# Fitting a helical minibinder to the Conodipine-M alpha chain

How can a small protein cover an exposed patch of greasy side chains while also satisfying the charged and polar groups around it? That was the problem posed by this site on the Conodipine-M alpha chain from Littorina saxatilis, where a helical surface and a neighbouring loop presented phenylalanine, leucine and methionine alongside arginine and glutamate.

The target sequence was: MRLLLLLCLLCMAVWRVDGNCGTVRPNGCSNYGVFTEFEHIFTRACNWHDICYGCARHSRQSCDEHFHRNLLAACRWHYRGYRFHSTRNMCETHANAYRLGVNTFGWLHYNSNKPWFCRGLLSILPGCH

The starting binder, 63 residues long, was: MAGLTKEEKKIVKKLIKVALEEGVDEVTKELKKLMKKGYSPEVVMKMYKEIGKAVIKEKKKKQ

The two are predicted to dock like this:
């Protein structure tokens, strides 16, 4: 009984940190506000990029390169097939606008100091990827 | 283009053409140059938003 309670508390604590990656809080693509047409398919890429910046998972340039590839991949997957050619191209145009934004302003947000909660076991938890 | 000066609007119009003809990497270089020259990040962010909106609008026209 006591061991199960302890494991439950540890799981809840790990889950809490996992969902927020410490004080780094991914919140999708809200930083730019005006390029929202495809935001619903970009959310995972944006969350990954927020973590990459907040935890210094890669250099800022590398974070941005992965971000752009992830956005393009989302476009190509969600709008696969010849009948979606126009929508896919517009989605990729939005992805390029997102890349322009982070390439230009990312220095304002990139945490070059890896926070303690991004090290060790915390760095491998879901929500830090 | 609310909140941009007449000169800033001219820069935006030029950079829209750069984005359409040359691509976002060249626009990134130009926006960074503006900040090095002393433009505030807030002004450059407004320019970025206008450039992105205009490129998206122009690409929609051509579909």
């Amino acid at each position: 009984m006591r061991l199960l309670l302890l494991l439950c508390l540890l799981c809840m604590a790990v889950w809490r940190v996992d969902g927020n990656c410490g004080t780094v809080r991914p919140n999708g693509c809200s930083n730019y506000g005006v390029f929202t047409e495809f935001e619903h398919i970009f959310t995972r890429a944006c969350n990954w990029h927020d973590i990459c910046y907040g935890c210094a998972r890669h250099s800022r340039q590398s974070c941005d390169e992965h971000f752009h590839r992830n956005l393009l991949a989302a476009c190509r997957w969600h709008y696969r097939g010849y009948r979606f050619h126009s929508t896919r191209n517009m989605c990729e145009t939005h992805a390029n606008a997102y890349r322009l934004g982070v390439n230009t302003f990312g220095w304002l947000h990139y945490n070059s100091n890896k926070p303690w909660f991004c090290r060790g076991l915390l760095s491998i938890l879901p929500g830090c990827h | 283009m609310a909140g941009l000066t007449k000169e800033e609007k001219k820069i935006v119009k030029k950079l829209i053409k750069v984005a359409l003809e040359e691509g976002v990497d060249e626009v990134t270089k130009e926006l960074k140059k503006l900040m090095k020259k002393g433009y505030s990040p807030e002004v450059v962010m407004k320019m970025y938003k206008e450039i992105g909106k205009a490129v998206i609008k122009e690409k929609k026209k051509k579909q």

The binder met the target mainly through its second and third helices. Every structure here was computed, and every verdict on binding came from a model's assessment of the interface, with nothing measured. Each candidate carried one replacement in the binder and was compared with the running best, which at first was the starting design.

## Helix 3 at the target's loop, helix 2 at its arginine

We begin with I56→E, which gave a much poorer predicted binder. On helix 3, the isoleucine had rested against the target's F35 and H94, but with glutamate the binder could not be placed reliably. A likely reason was that a carboxylate gives up its surrounding water reluctantly and makes a poor substitute for hydrocarbon beside a phenyl ring.

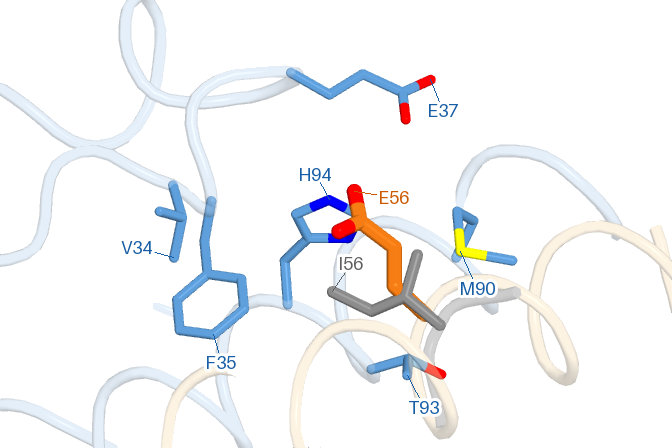
I56→E is shown with the variant laid onto the earlier pose, the old side chain gray, the new one orange, and target V34, F35, E37, M90, T93 and H94 blue. Dashes in these pictures mark polar contacts in a single prediction; only those that persist from model to model count as bonds in the text.

With D25→E, on helix 2, the candidate was a poorer predicted binder. Aspartate had formed a salt bridge with the target's R99, and glutamate kept that bridge while also lying against the arginine. The contacts did not explain the decline, although a longer, more flexible side chain may have cost more to hold in place.

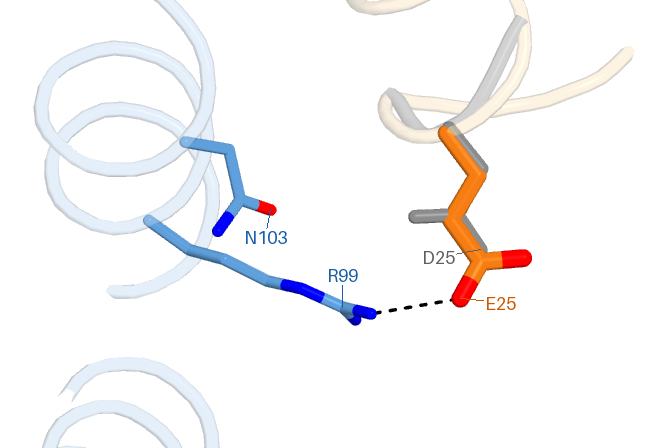
D25→E is shown beside target R99 and N103.

Back on helix 3, K49→W made a far poorer predicted binder. Lysine had leaned on V34 in the target's loop, whereas the tryptophan candidate had no dependable pose. Lysine can offer a slender hydrocarbon stem while keeping its charge in water, and a broad, rigid ring may not have fitted the same space.

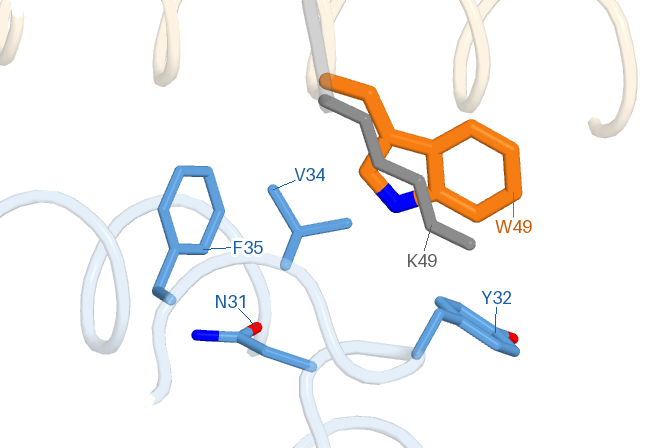
K49→W appears with target N31, Y32, V34 and F35.

At the same position, K49→T also produced a much poorer predicted binder. The binder adopted a different pose, in which threonine met the target's T104 and F105 instead of V34. Since both a bulky and a short side chain fared badly, lysine's reach, flexibility or charge probably helped to favor the original arrangement.

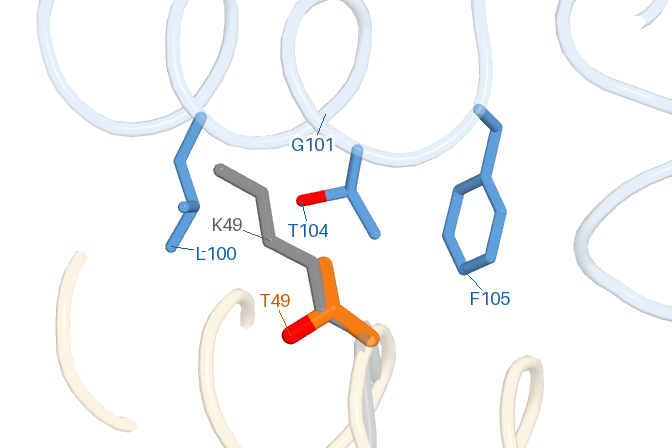
K49→T is shown with the old binder laid onto the new pose, near target L100, G101, T104 and F105.

## The nonpolar face and the binder's tail

The candidate carrying V44→F was a far poorer predicted binder. Both valine and phenylalanine at this helix 3 position touched the target's F105, but other contacts shifted. The binder's M35 left target F105 for W107, its M45 reached target Y32, and its Q63 gained a hydrogen bond to target S86. The larger ring may have crowded its neighbours, and the new contacts evidently did not compensate.

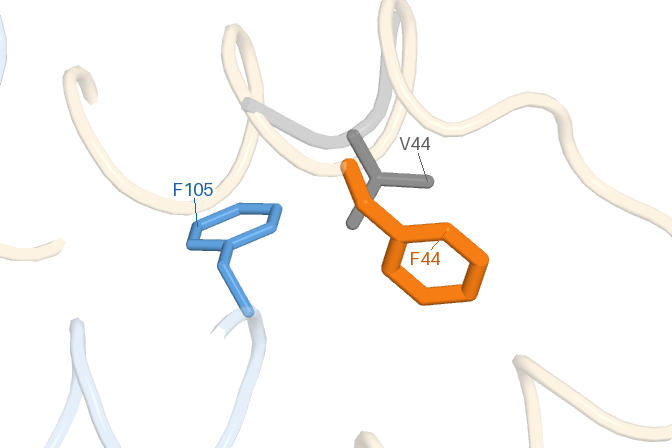
V44→F is drawn with target F105.

I56→V left the design a much poorer predicted binder. Valine, just one carbon smaller, still reached the target's H94 but no longer its F35. Elsewhere, the binder's K49 picked up target Y32, while its M35 lost target F105. Taken with the glutamate result, this suggested that position 56 needed both nonpolar character and enough length to span two target rings.

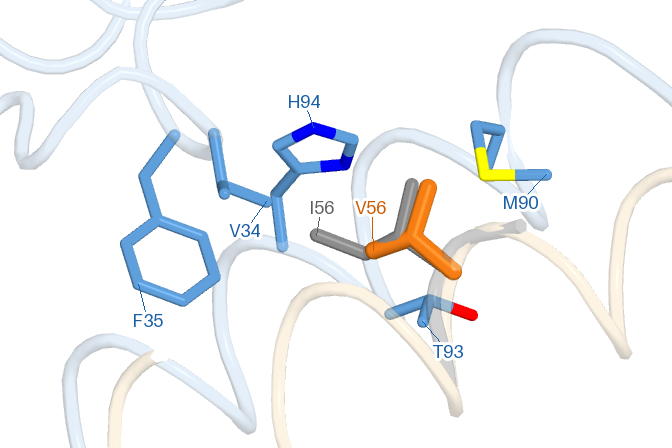
I56→V is shown among target V34, F35, M90, T93 and H94.

On helix 2, V24→K yielded a far poorer predicted binder. Valine had sat against the target's N96 and L100, and with lysine no convincing complex emerged. Presumably a long, charged side chain was a poor cover for the leucine, and the target's nearby R99 may have repelled it.

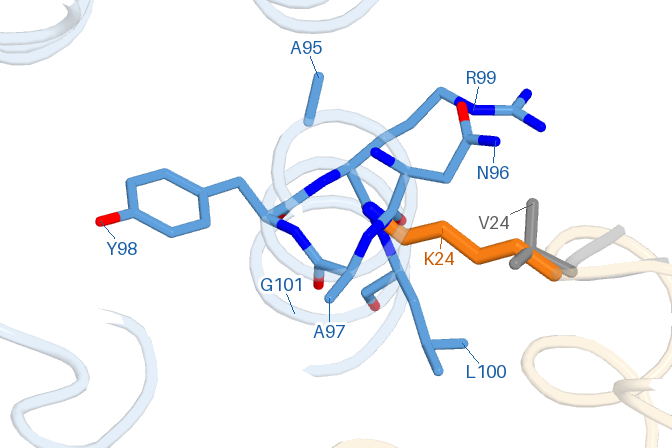
V24→K is shown with the variant laid onto the earlier pose, near target N96, R99 and L100.

At the binder's C-terminus, Q63→K gave a much poorer predicted binder. Glutamine had nestled against the target's S86 and hydrogen-bonded to its backbone, while lysine only grazed that residue. Losing the amide's bond may have loosened this end of the interface, although the effect was large for so peripheral a contact.

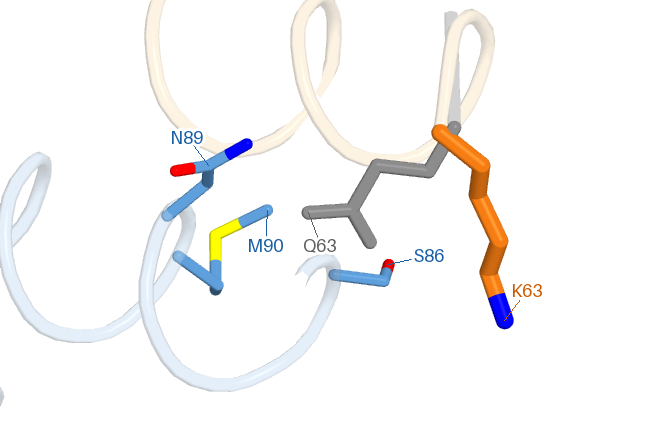
Q63→K appears beside target S86, N89 and M90.

## Around the target's F35 and T104

G52→A, on helix 3, made a better predicted binder and was carried forward as the running best. Glycine had scarcely reached the target's F35, whereas alanine's methyl group settled against it. The methyl probably filled a small gap between the binder's Y48 and I56, each a helical turn away. Alanine also favors helices more than glycine does, so a steadier backbone may have contributed.

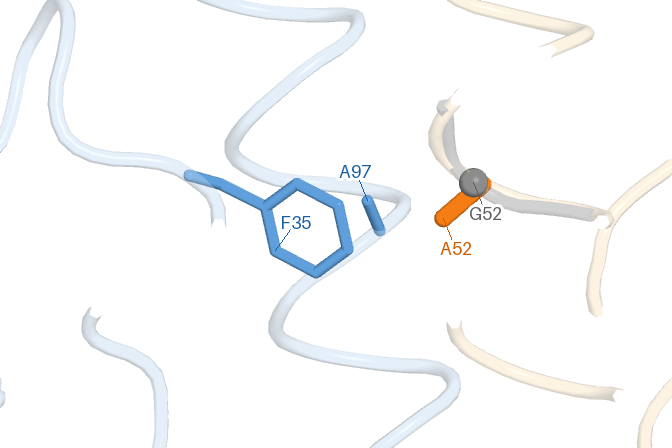
G52→A is drawn with target F35 and A97.

With L31→R, the candidate became a far poorer predicted binder. The helix 2 leucine had lain against the target's T104, and arginine left the binder without a trustworthy pose. Threonine has a methyl group as well as a hydroxyl, and leucine probably suited that nonpolar side. Arginine brought a charge that would be costly to bury, possibly made worse by the target's R60 nearby.

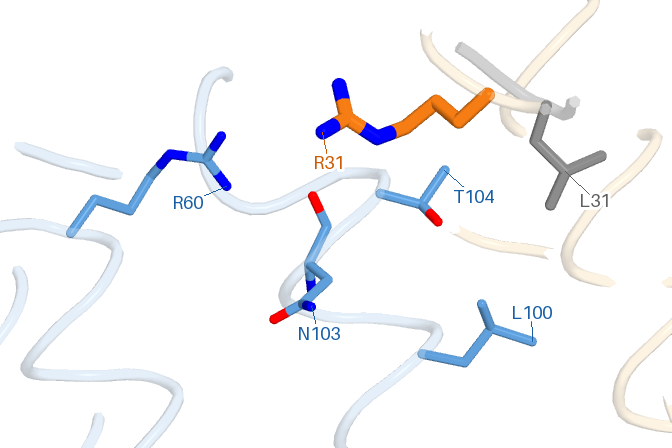
L31→R is shown with target R60, L100, N103 and T104.

One residue along, K32→L gave a better predicted binder, and it joined A52 in the running best. Lysine had held its positive charge close to the target's R60, while leucine removed that pairing and made contact with target T104. The binder's M35 also gained a contact with target W107 as its P41 lost one. Relief of repulsion and added nonpolar contact were both plausible causes, and this replacement could not separate them.

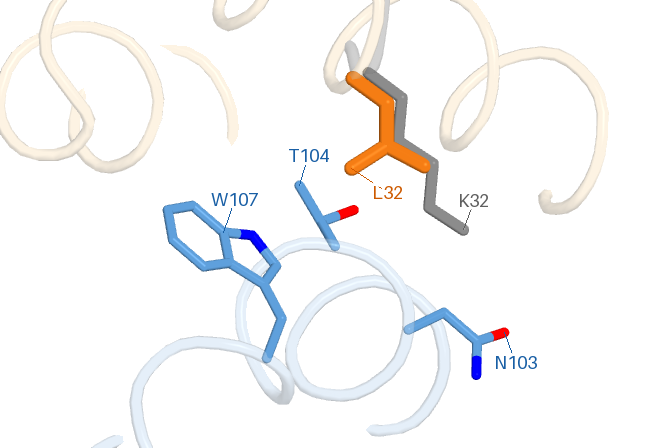
K32→L appears with target N103, T104 and W107.

## The polar rim and the central tyrosine

Near the end of helix 3, K59→Y resulted in a much poorer predicted binder. Lysine and tyrosine both rested on the target's T93, so the contacts offered no explanation. The loss of lysine's charge or of its preference for helices might have mattered.

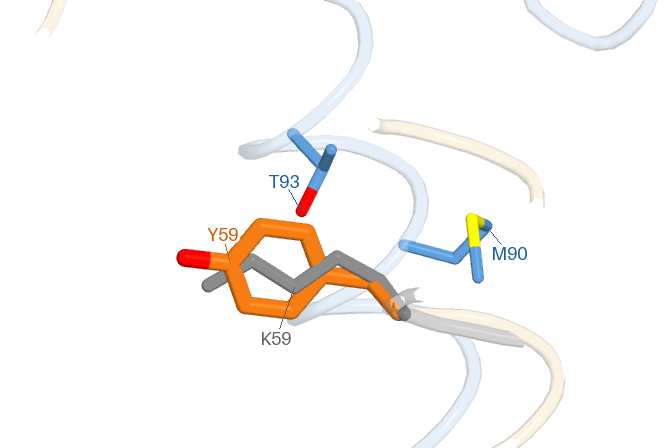
K59→Y is shown beside target M90 and T93.

D25→Y turned the running best into a far poorer predicted binder. Tyrosine lay along the target's R99 and hydrogen-bonded to it, but aspartate's salt bridge was gone. Recall that glutamate had kept the charge and suffered a smaller setback. Together, the two candidates suggested that this position preferred a negative charge, ideally on a short side chain.

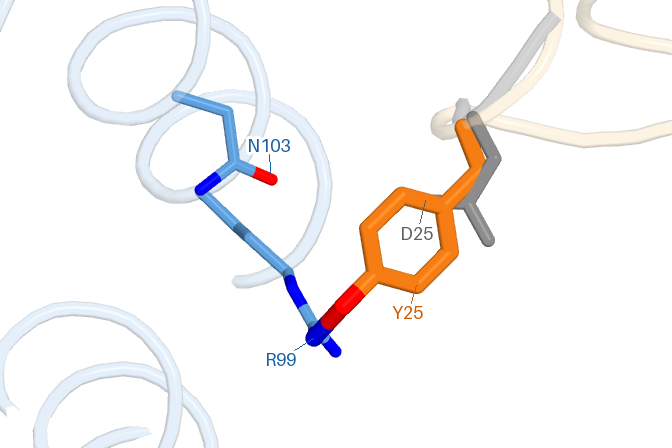
D25→Y is drawn with target R99 and N103.

In the middle of the interface, Y48→N produced a much poorer predicted binder. Tyrosine had touched the target's F35, L100, G101 and F105 and formed a hydrogen bond to the backbone of target A97. With asparagine, the binder's placement became uncertain. A short amide probably could not cover this largely nonpolar surface or find partners for its own polar groups there.

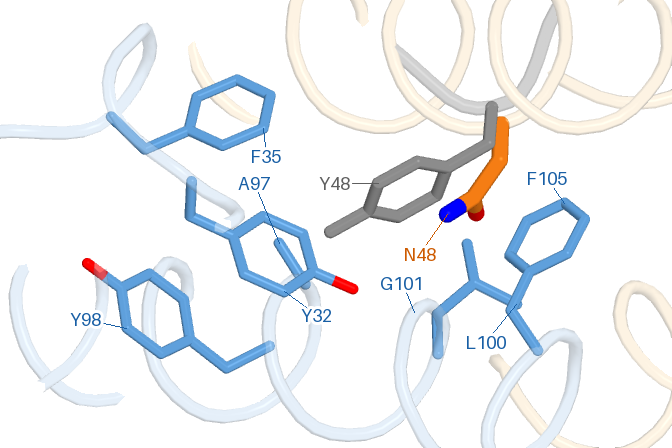
Y48→N is shown among target Y32, F35, A97, Y98, L100, G101 and F105.

The candidate with K60→R was a better predicted binder and became the running best, retaining L32 and A52. In the preceding design, this helix 3 lysine had contacted only the target's M90. Arginine kept that contact and added a salt bridge to target E37. Lysine had made the same bridge in the starting model, so arginine's longer reach and broader charged group may simply have made the pairing easier to maintain.

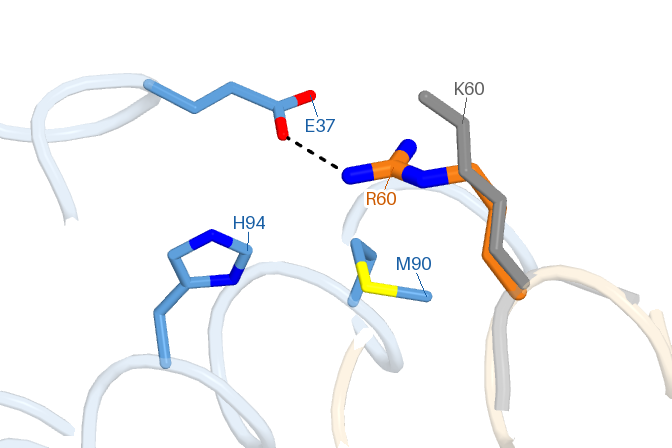
K60→R appears with target E37, M90 and H94.

Y48→A gave a poorer predicted binder, and the tyrosine stayed. Alanine still touched the target's F105 but lost its F35, L100 and G101, along with the hydrogen bond to its A97 backbone. The setback was milder than with asparagine, perhaps because a small nonpolar group was easier to bury than an amide. That comparison was imperfect, however, because only the alanine candidate also carried the binder's R60.

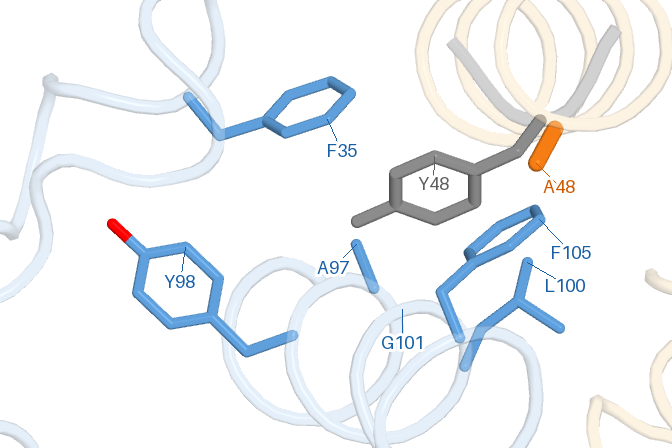
Y48→A is drawn with target F35, A97, Y98, L100, G101 and F105.

## The interface as a whole

The overall best design combined K32→L + G52→A + K60→R and was a far better predicted binder than the start, with a confidently modelled interface.

Its sequence was: MAGLTKEEKKIVKKLIKVALEEGVDEVTKELLKLMKKGYSPEVVMKMYKEIAKAVIKEKRKKQ

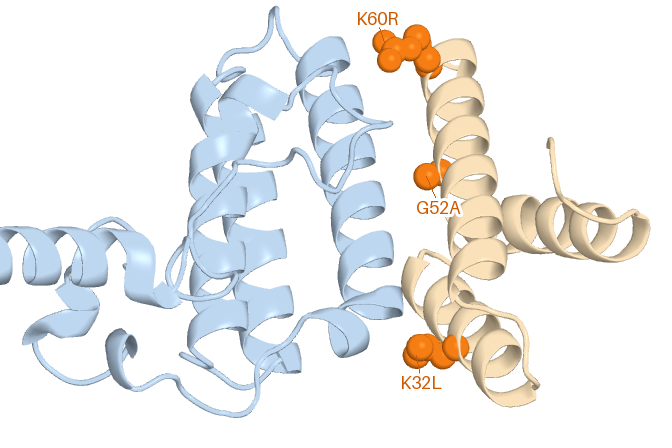
The whole final complex is shown with the target pale blue, the binder pale orange, and the side chains changed by K32→L + G52→A + K60→R as orange spheres.

So what did this target want from a binder? At the centre, the predictions favored a closely fitted strip on helix 3, with tyrosine at 48, alanine at 52 and isoleucine at 56 all meeting the target's F35, and a compact valine at 44 against its F105. On helix 2 they favored nonpolar side chains, with valine at 24 by the target's L100 and leucines at 31 and 32 on its T104.

Around the rim, the predictions favored complementary charges, with aspartate at 25 for the target's R99 and arginine at 60 for its E37. They also preferred keeping the binder's K49, K59 and Q63, for less certain reasons. They went against charge at binder positions 24, 31 and 56, a positive group near the target's R60, smaller side chains at 48 and 56, and the aromatic replacements tried at 25, 44, 49 and 59.